User: I have a 94-residue minibinder, mostly helical, and its target, a head-tail adaptor protein. The sequences are as follows.

Target: MDAGKLDTRVEVRRLTKTADTYGGYTSTTATASTIWAYKRETSGDISQENGKRRRELDIELIVRQKTADTILNTDLLKIENVSGEYRINGKFESDYKYFTTIKATKID

Starting binder: SFEELARAVVEASRESPRAFYRALMALYFFYFENIPGRLDPRRAKRVEKLLMRVYDYGEELKAEREKGGSEEAIERLAEEIRRLLREAVELINQ

In silico complex, binder last:
């Protein structure tokens, strides 16, 4: 049974607004940090095919607590070798002491 | 075993940040899934502190590599990791 990916590289993407020379704003998304996480997929009780699709939509990332503290709930996550970006649903205590579980859902 | 995973962490500390993190997470999860219930609470707490210090030294390794640190600096940090893990193994095996 695959327990997940222990060496998942995650790019934390942060929206910033920069004033332009015309009195408006330019909004950009930039890399705030790149972190290591243990990616754990949502338990799939559905068929193998449905379980695979759900694994991509809803994920859990287990990261060091102090790393999680640097991540804003409004940040987006780009996961290595996974298309698209994820929004953060919340940060929760992990079953593993000193770690935080970040739950995230893929953006349409 | 915990001892084999600990050796893998030490080896990985000399290889790359990805190898180190993968090895350390495997060690950490193996410990929490298989070991604390076999130890008295004081020993378990001591082992946990050692494992977290290893994690912190791993962050120093990453920082050292990012600034182009010397092979000597990397080896010094890896040796500290080795010492911490040997102590953890000894506590587990008492």
């Amino acid at each position: 049974m695959d327990a997940g990916k222990l060496d998942t590289r995650v790019e934390v993407r942060r929206l910033t607004k920069t004033a332009d020379t015309y009195g408006g704003y330019t909004s950009t998304t930039a890399t705030a940090s790149t972190i290591w996480a243990y990616k754990r997929e949502t338990s799939g009780d559905i068929s193998q095919e449905n379980g695979k699709r759900r694994r991509e939509l809803d994920i859990e990332l287990i990261v060091r607590q102090k790393t999680a503290d640097t991540i804003l709930n409004t940040d987006l996550l780009k996961i290595e070798n996974v298309s698209g970006e994820y929004r953060i649903n919340g940060k929760f205590e992990s079953d593993y002491k000193y770690f935080t579980t970040i739950k995230a859902t893929k953006i349409d | 075993s915990f001892e084999e995973l600990a050796r893998a962490v030490v080896e990985a500390s000399r290889e790359s940040p990805r190898a180190f993190y993968r090895a350390l997470m495997a060690l950490y999860f193996f410990y929490f899934e298989n070991i604390p219930g076999r130890l008295d609470p004081r020993r378990a707490k001591r082992v946990e502190k050692l494992l977290m210090r290893v994690y912190d030294y791993g962050e120093e390794l990453k920082a050292e590599r990012e600034k182009g640190g010397s092979e000597e600096a990397i080896e010094r940090l890896a040796e500290e990791i080795r010492r911490l893990l040997r102590e953890a193994v000894e506590l587990i095996n008492q």

How does the starting design sit?

Reply: Everything we discuss is computed: the structures are models, and each verdict compares predicted interfaces, not measured affinities. Whether any of these designs really binds is unknown.

In the model, binder helices 2 and 3 lie against the target. On helix 2, Arg18 and Arg22 meet the target's acidic Asp7, and Arg18 also pairs with target Glu80. Tyr21, Met25, Tyr28, Phe29 and Phe32 follow, covering target residues that include Leu6, Trp36, Tyr96 and Phe99, while Glu33 hydrogen-bonds to target Tyr96. On helix 3, Glu48 pairs with target Lys97, Met52 rests on target Tyr98, Tyr55 lies on target Arg64, and Asp56 forms salt bridges with target Arg64 and Lys66.

User: Take three mutations together: phenylalanine in place of Tyr21, methionine in place of Tyr28 and methionine in place of Tyr55. Do they strengthen or weaken the predicted complex?

Reply: They strengthen it, by prediction, and this variant becomes the running best. Phe21 keeps tyrosine's contacts with target Leu6, Trp36 and Ala37 and adds Asp7. Met28 stays on target Phe99, and Met55 touches Phe99 as well as Arg64. Losing three hydroxyls may suit this greasy surface, but the mutations came together, so none earns the credit alone.

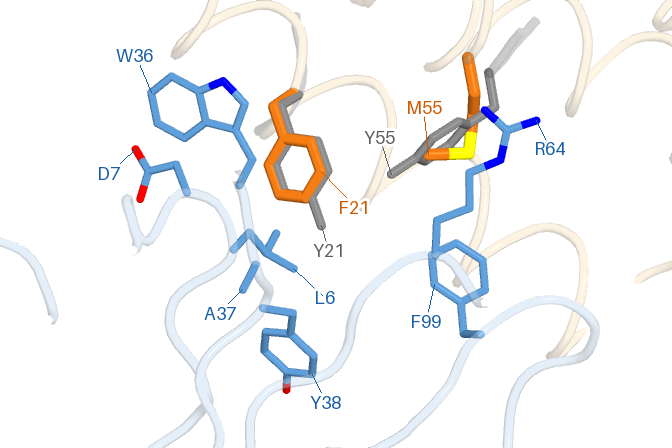
Phenylalanine in place of Tyr21 and methionine in place of Tyr55, with the old side chains gray, the new ones orange and target residues including Leu6, Trp36, Arg64 and Phe99 blue. Throughout, dashed lines are the polar contacts of just the one model drawn; some don't hold up in repeat predictions, and the text doesn't count them.

User: Next, phenylalanine in place of Glu33, on helix 2. Is this variant a poorer predicted binder than the running best?

Reply: Yes, a poorer one by prediction, so the running best stays. Glu33 hydrogen-bonds to target Tyr96 and lies against it; Phe33 hardly meets that residue. A likely reason is that phenylalanine's side chain cannot replace the hydrogen bond.

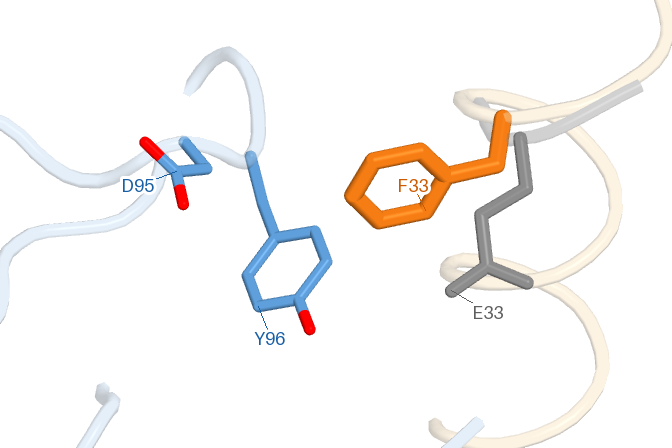
Phenylalanine in place of Glu33, beside target Asp95 and Tyr96.

User: Evaluate leucine in place of Phe21 against the running best.

Reply: It probably underperforms by a wide margin, and the running best is kept. Phe21 covers target Leu6, Asp7, Trp36 and Ala37. The variant has no reliably predicted placement, so its new contacts can't be read. Leucine is smaller and not aromatic, which may leave this patch poorly filled.

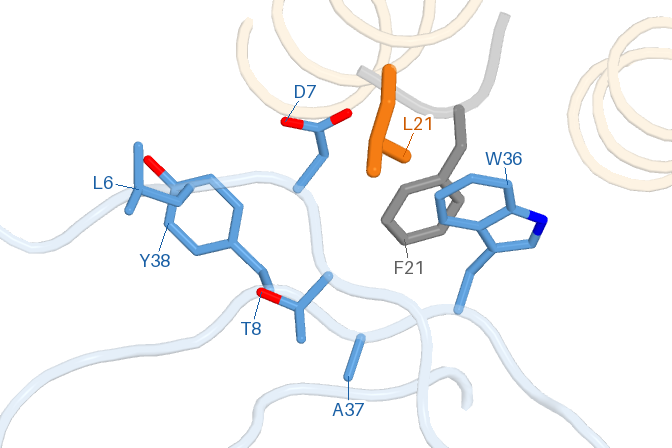
Leucine in place of Phe21, near target Leu6, Asp7, Trp36, Ala37 and Tyr38.

User: What about a triple variant on helix 2: glutamate in place of Arg18, methionine in place of Phe21 and tryptophan in place of Phe29? Stronger or weaker?

Reply: Much weaker, by prediction; the running best is unchanged. Before, Arg18 bonds with target Asp7 and Glu80, Phe21 covers Leu6 and Trp36, and Phe29 sits on Leu6, Tyr38 and Tyr96. The variant's own pose is too uncertain to interpret. Reversing the charge at 18 is a plausible problem, but this variant can't separate the three mutations.

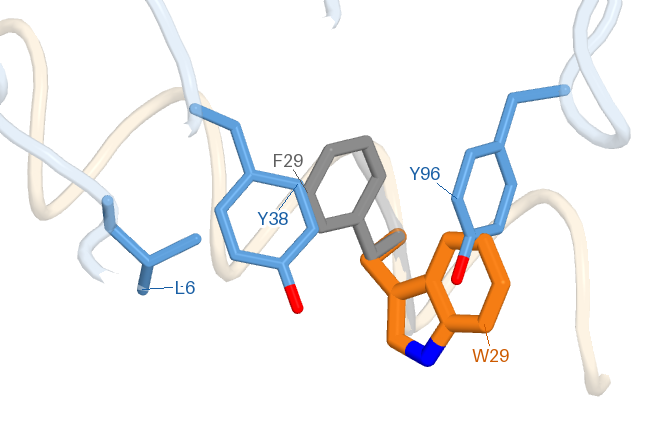
Tryptophan in place of Phe29, laid onto the earlier design's pose, with target Leu6, Tyr38 and Tyr96.

User: Now glutamate in place of Arg22, also on helix 2. Is that a poorer predicted binder than the running best?

Reply: Yes, far poorer by prediction, and it is set aside. Arg22 lies on target Leu6 and Asp7. No dependable pose shows where Glu22 would go, but a negative side chain near the negative Asp7 would be expected to repel it.

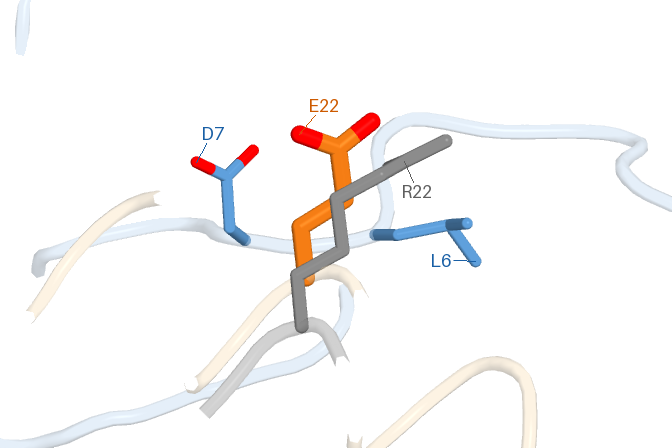
Glutamate in place of Arg22, near target Leu6 and Asp7.

User: Evaluate glutamate in place of Arg18 by itself.

Reply: It probably underperforms the running best badly, so nothing carries forward. Arg18 hydrogen-bonds to the backbone of target Asp7, pairs with target Glu80 and rests on Trp36, despite having target Lys5 nearby. The variant can't be placed with confidence. The likely trouble is a negative charge facing Asp7 and Glu80.

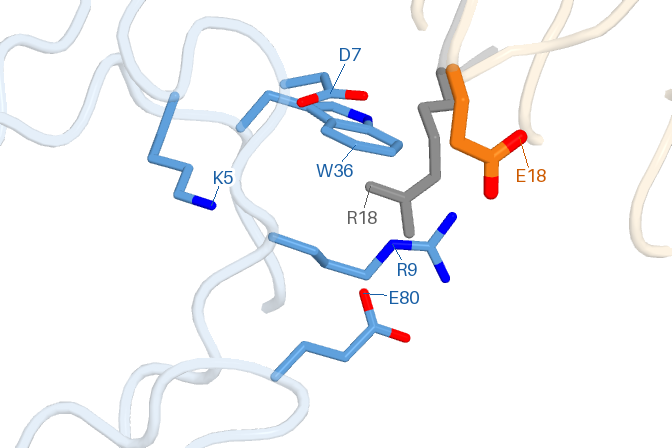
Glutamate in place of Arg18, with target Lys5, Asp7, Arg9, Trp36 and Glu80.

User: Moving to helix 3: does asparagine in place of Met52 strengthen or weaken the predicted complex?

Reply: It strengthens it, by prediction, and becomes the running best. Met52 only rests on target Tyr98. Asn52 keeps that contact and hydrogen-bonds to target Arg64 through both its side chain and its backbone. Nearby, Phe32 gains target Tyr96 and Met55 gains Tyr98, though Glu48 loses a hydrogen bond to Tyr98. The polar side chain probably helps by offering Arg64 a partner that methionine cannot.

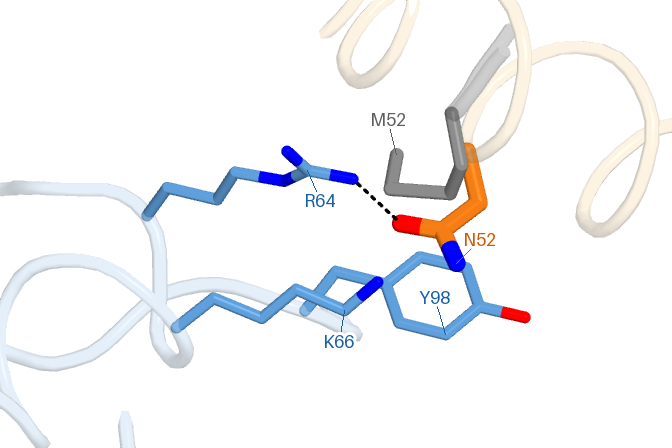
Asparagine in place of Met52, with target Arg64, Lys66 and Tyr98.

User: Try leucine in place of Phe21, arginine in place of Glu48 and arginine in place of Lys49 together. Is this a poorer predicted binder than the running best?

Reply: Yes, much poorer by prediction, and the running best stands. Phe21 covers target Leu6 and Trp36, Glu48 pairs with target Lys97, and Lys49 makes little contact. The variant's placement is unreliable. Leucine at 21 also fares far worse alone, so it may account for much of this; the shares of the other two stay unknown.

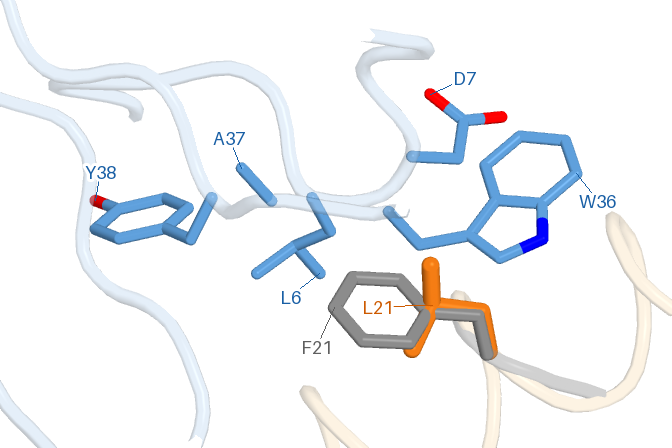
Leucine in place of Phe21, laid onto the earlier design's pose, near target Leu6, Asp7, Trp36, Ala37 and Tyr38.

User: Evaluate another trio: phenylalanine in place of Met25, lysine in place of Glu48 and phenylalanine in place of Met55.

Reply: It probably underperforms the running best by a large margin, so it is dropped. Phe25 actually gains contacts, adding target Leu6, Trp36, Ala37 and Tyr38 to Phe99. But Phe21 loses Leu6 and Ala37, Phe55 keeps only Arg64 of Met55's three contacts, and Lys48 gives up the salt bridge with target Lys97. Like charges at 48 may contribute, though the mutations can't be untangled.

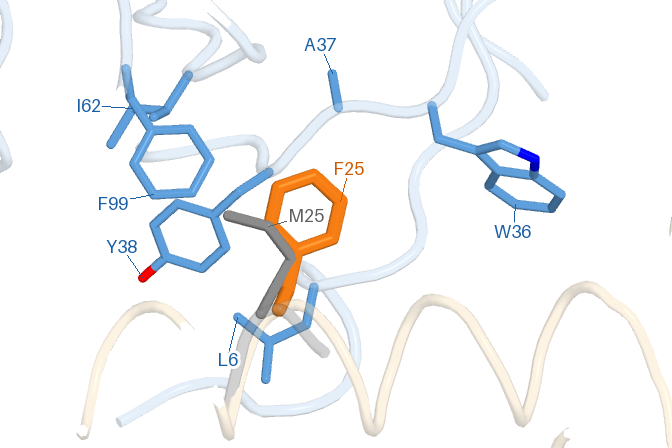
Phenylalanine in place of Met25, with target Leu6, Trp36, Ala37, Tyr38, Ile62 and Phe99.

User: And lysine in place of Arg22, glutamine in place of Met55 and leucine in place of Glu59? Stronger or weaker?

Reply: Much weaker, by prediction; the running best remains. Arg22 pairs with target Asp7, Met55 lies on target Arg64, Tyr98 and Phe99, and Glu59 sits at the edge near Arg64 and Thr67. There is no trustworthy pose for the variant. Lysine even preserves the charge at 22, so the contacts don't reveal which mutation does the harm.

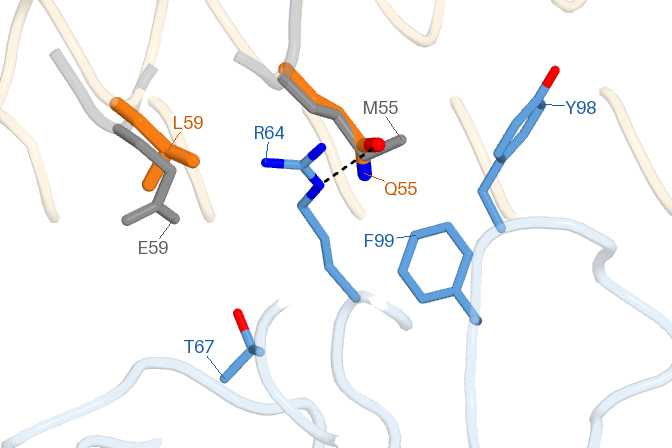
Glutamine in place of Met55 and leucine in place of Glu59, near target Arg64, Thr67, Tyr98 and Phe99.

User: Consider methionine in place of Phe29, glutamate in place of Phe32 and alanine in place of Glu48. Is this variant a poorer predicted binder than the running best?

Reply: Yes, poorer by prediction, and the running best is retained. Met29 holds Phe29's contacts and adds target Met1. Glu32, however, keeps target Tyr96 but loses Lys97, and Ala48 loses its salt bridge with that same lysine. The weaker hold on Lys97 may explain the result, without settling which mutation matters most.

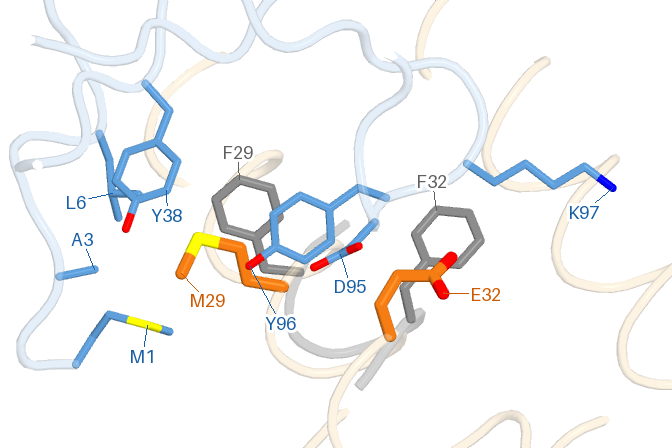
Methionine in place of Phe29 and glutamate in place of Phe32, with target Met1, Leu6, Tyr38, Tyr96 and Lys97 among the residues drawn.

User: Evaluate proline in place of Asp56, on helix 3.

Reply: It probably underperforms the running best severely, and is not kept. Asp56 forms salt bridges with target Arg64 and Lys66. The variant yields no pose worth reading, but proline carries no charge to make those bridges and tends to disrupt helices.

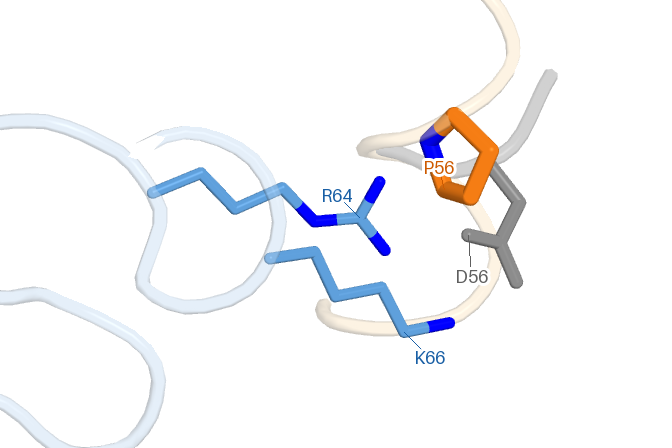
Proline in place of Asp56, laid onto the earlier design's pose, with target Arg64 and Lys66.

User: Does leucine in place of Phe32 strengthen or weaken the predicted complex?

Reply: It strengthens it, by prediction, and becomes the running best. Phe32 touches target Tyr96 and Lys97; Leu32 touches both, plus Tyr98 and Phe99. Phe29 also gains target Met1 and Phe99, and Glu48 a hydrogen bond to Tyr98, while Met55 loses Tyr98 and Phe99. The smaller greasy side chain may simply fit better here.

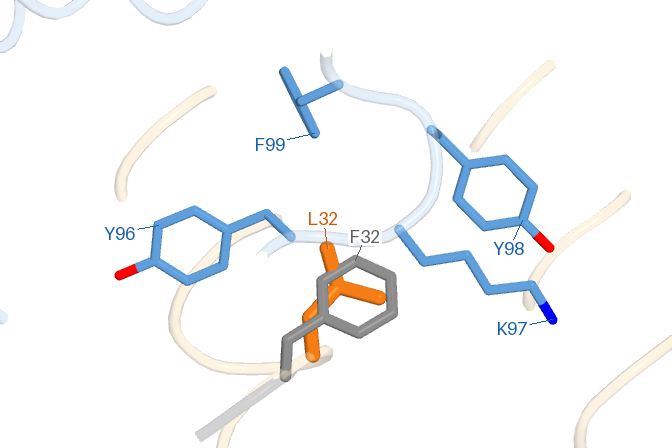
Leucine in place of Phe32, with target Tyr96, Lys97, Tyr98 and Phe99.

User: Now lysine in place of Arg22, arginine in place of Glu48 and isoleucine in place of Glu59. Is this a poorer predicted binder than the running best?

Reply: Yes, far poorer by prediction, so the running best holds. Arg22 pairs with target Asp7, Glu48 with target Lys97, and Glu59 barely reaches the target. The new pose is not dependable. Arginine at 48 would set positive against positive at Lys97, a plausible cause, but not one this trio can isolate.

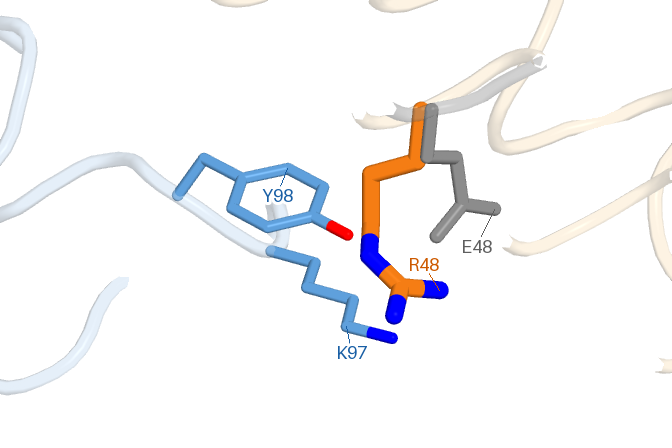
Arginine in place of Glu48, laid onto the earlier design's pose, with target Lys97 and Tyr98.

User: Evaluate tyrosine in place of Met28, which restores the original residue.

Reply: It probably underperforms the running best by a wide margin, and Met28 stays. Tyr28 keeps target Phe99 and gains a hydrogen bond to the backbone of target Lys97. Yet Phe29 loses target Met1 and Phe99, and Leu32 loses Lys97. The bulkier ring may disturb its neighbors, at a cost the new bond doesn't repay.

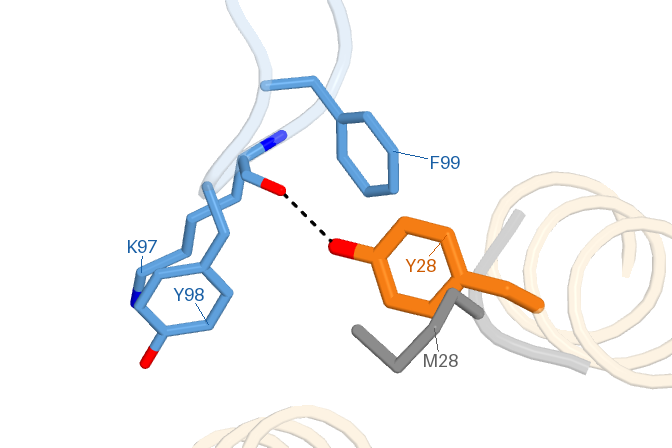
Tyrosine in place of Met28, near target Lys97, Tyr98 and Phe99.

User: Does aspartate in place of Phe29 strengthen or weaken the predicted complex?

Reply: It weakens it greatly, by prediction, and the running best is unchanged. Phe29 covers target Met1, Leu6, Tyr38, Tyr96 and Phe99. The variant has no confident placement, but a small charged side chain is probably a poor substitute among such greasy and aromatic neighbors.

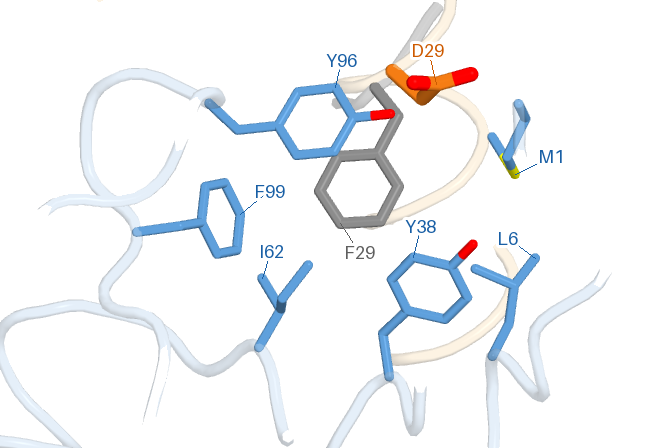
Aspartate in place of Phe29, laid onto the earlier design's pose, with target Met1, Leu6, Tyr38, Ile62, Tyr96 and Phe99.

User: So which design comes out on top?

Reply: The one with leucine at 32, which also carries Phe21, Met28, Asn52 and Met55. It is predicted to be far better than the starting design.

Final binder: SFEELARAVVEASRESPRAFFRALMALMFFYLENIPGRLDPRRAKRVEKLLNRVMDYGEELKAEREKGGSEEAIERLAEEIRRLLREAVELINQ

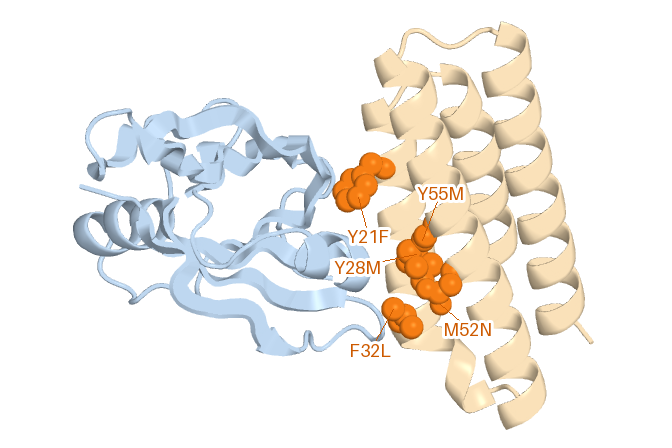
The whole final complex, target pale blue and binder pale orange, with the side chains that differ from the start as orange spheres.

User: What does this target want from a binder?

Reply: The predictions favor a greasy strip on helix 2 flanked by well-matched charges. Position 21 wants phenylalanine over target Leu6 and Trp36; leucine alone is far worse. Position 29 wants a large greasy side chain, not aspartate. At 28, methionine is favored over tyrosine, and at 32, leucine over phenylalanine.

Among the charges, Arg18 and Arg22 answer target Asp7, with Arg18 also reaching Glu80, and glutamate at either is heavily penalized. Glu33 should stay to hydrogen-bond with target Tyr96. On helix 3, Asp56 should keep its pairing with target Arg64 and Lys66, without proline, and Asn52 is favored for bonding with Arg64.

Some lessons are less certain. Glu48 suits target Lys97, and every variant replacing it does worse, but always alongside other mutations. The same caution covers methionine at 55 and lysine at 22. Above all, avoid reversing charges beside Asp7, putting charge into the greasy strip, or counting new contacts without checking what the neighbors lose.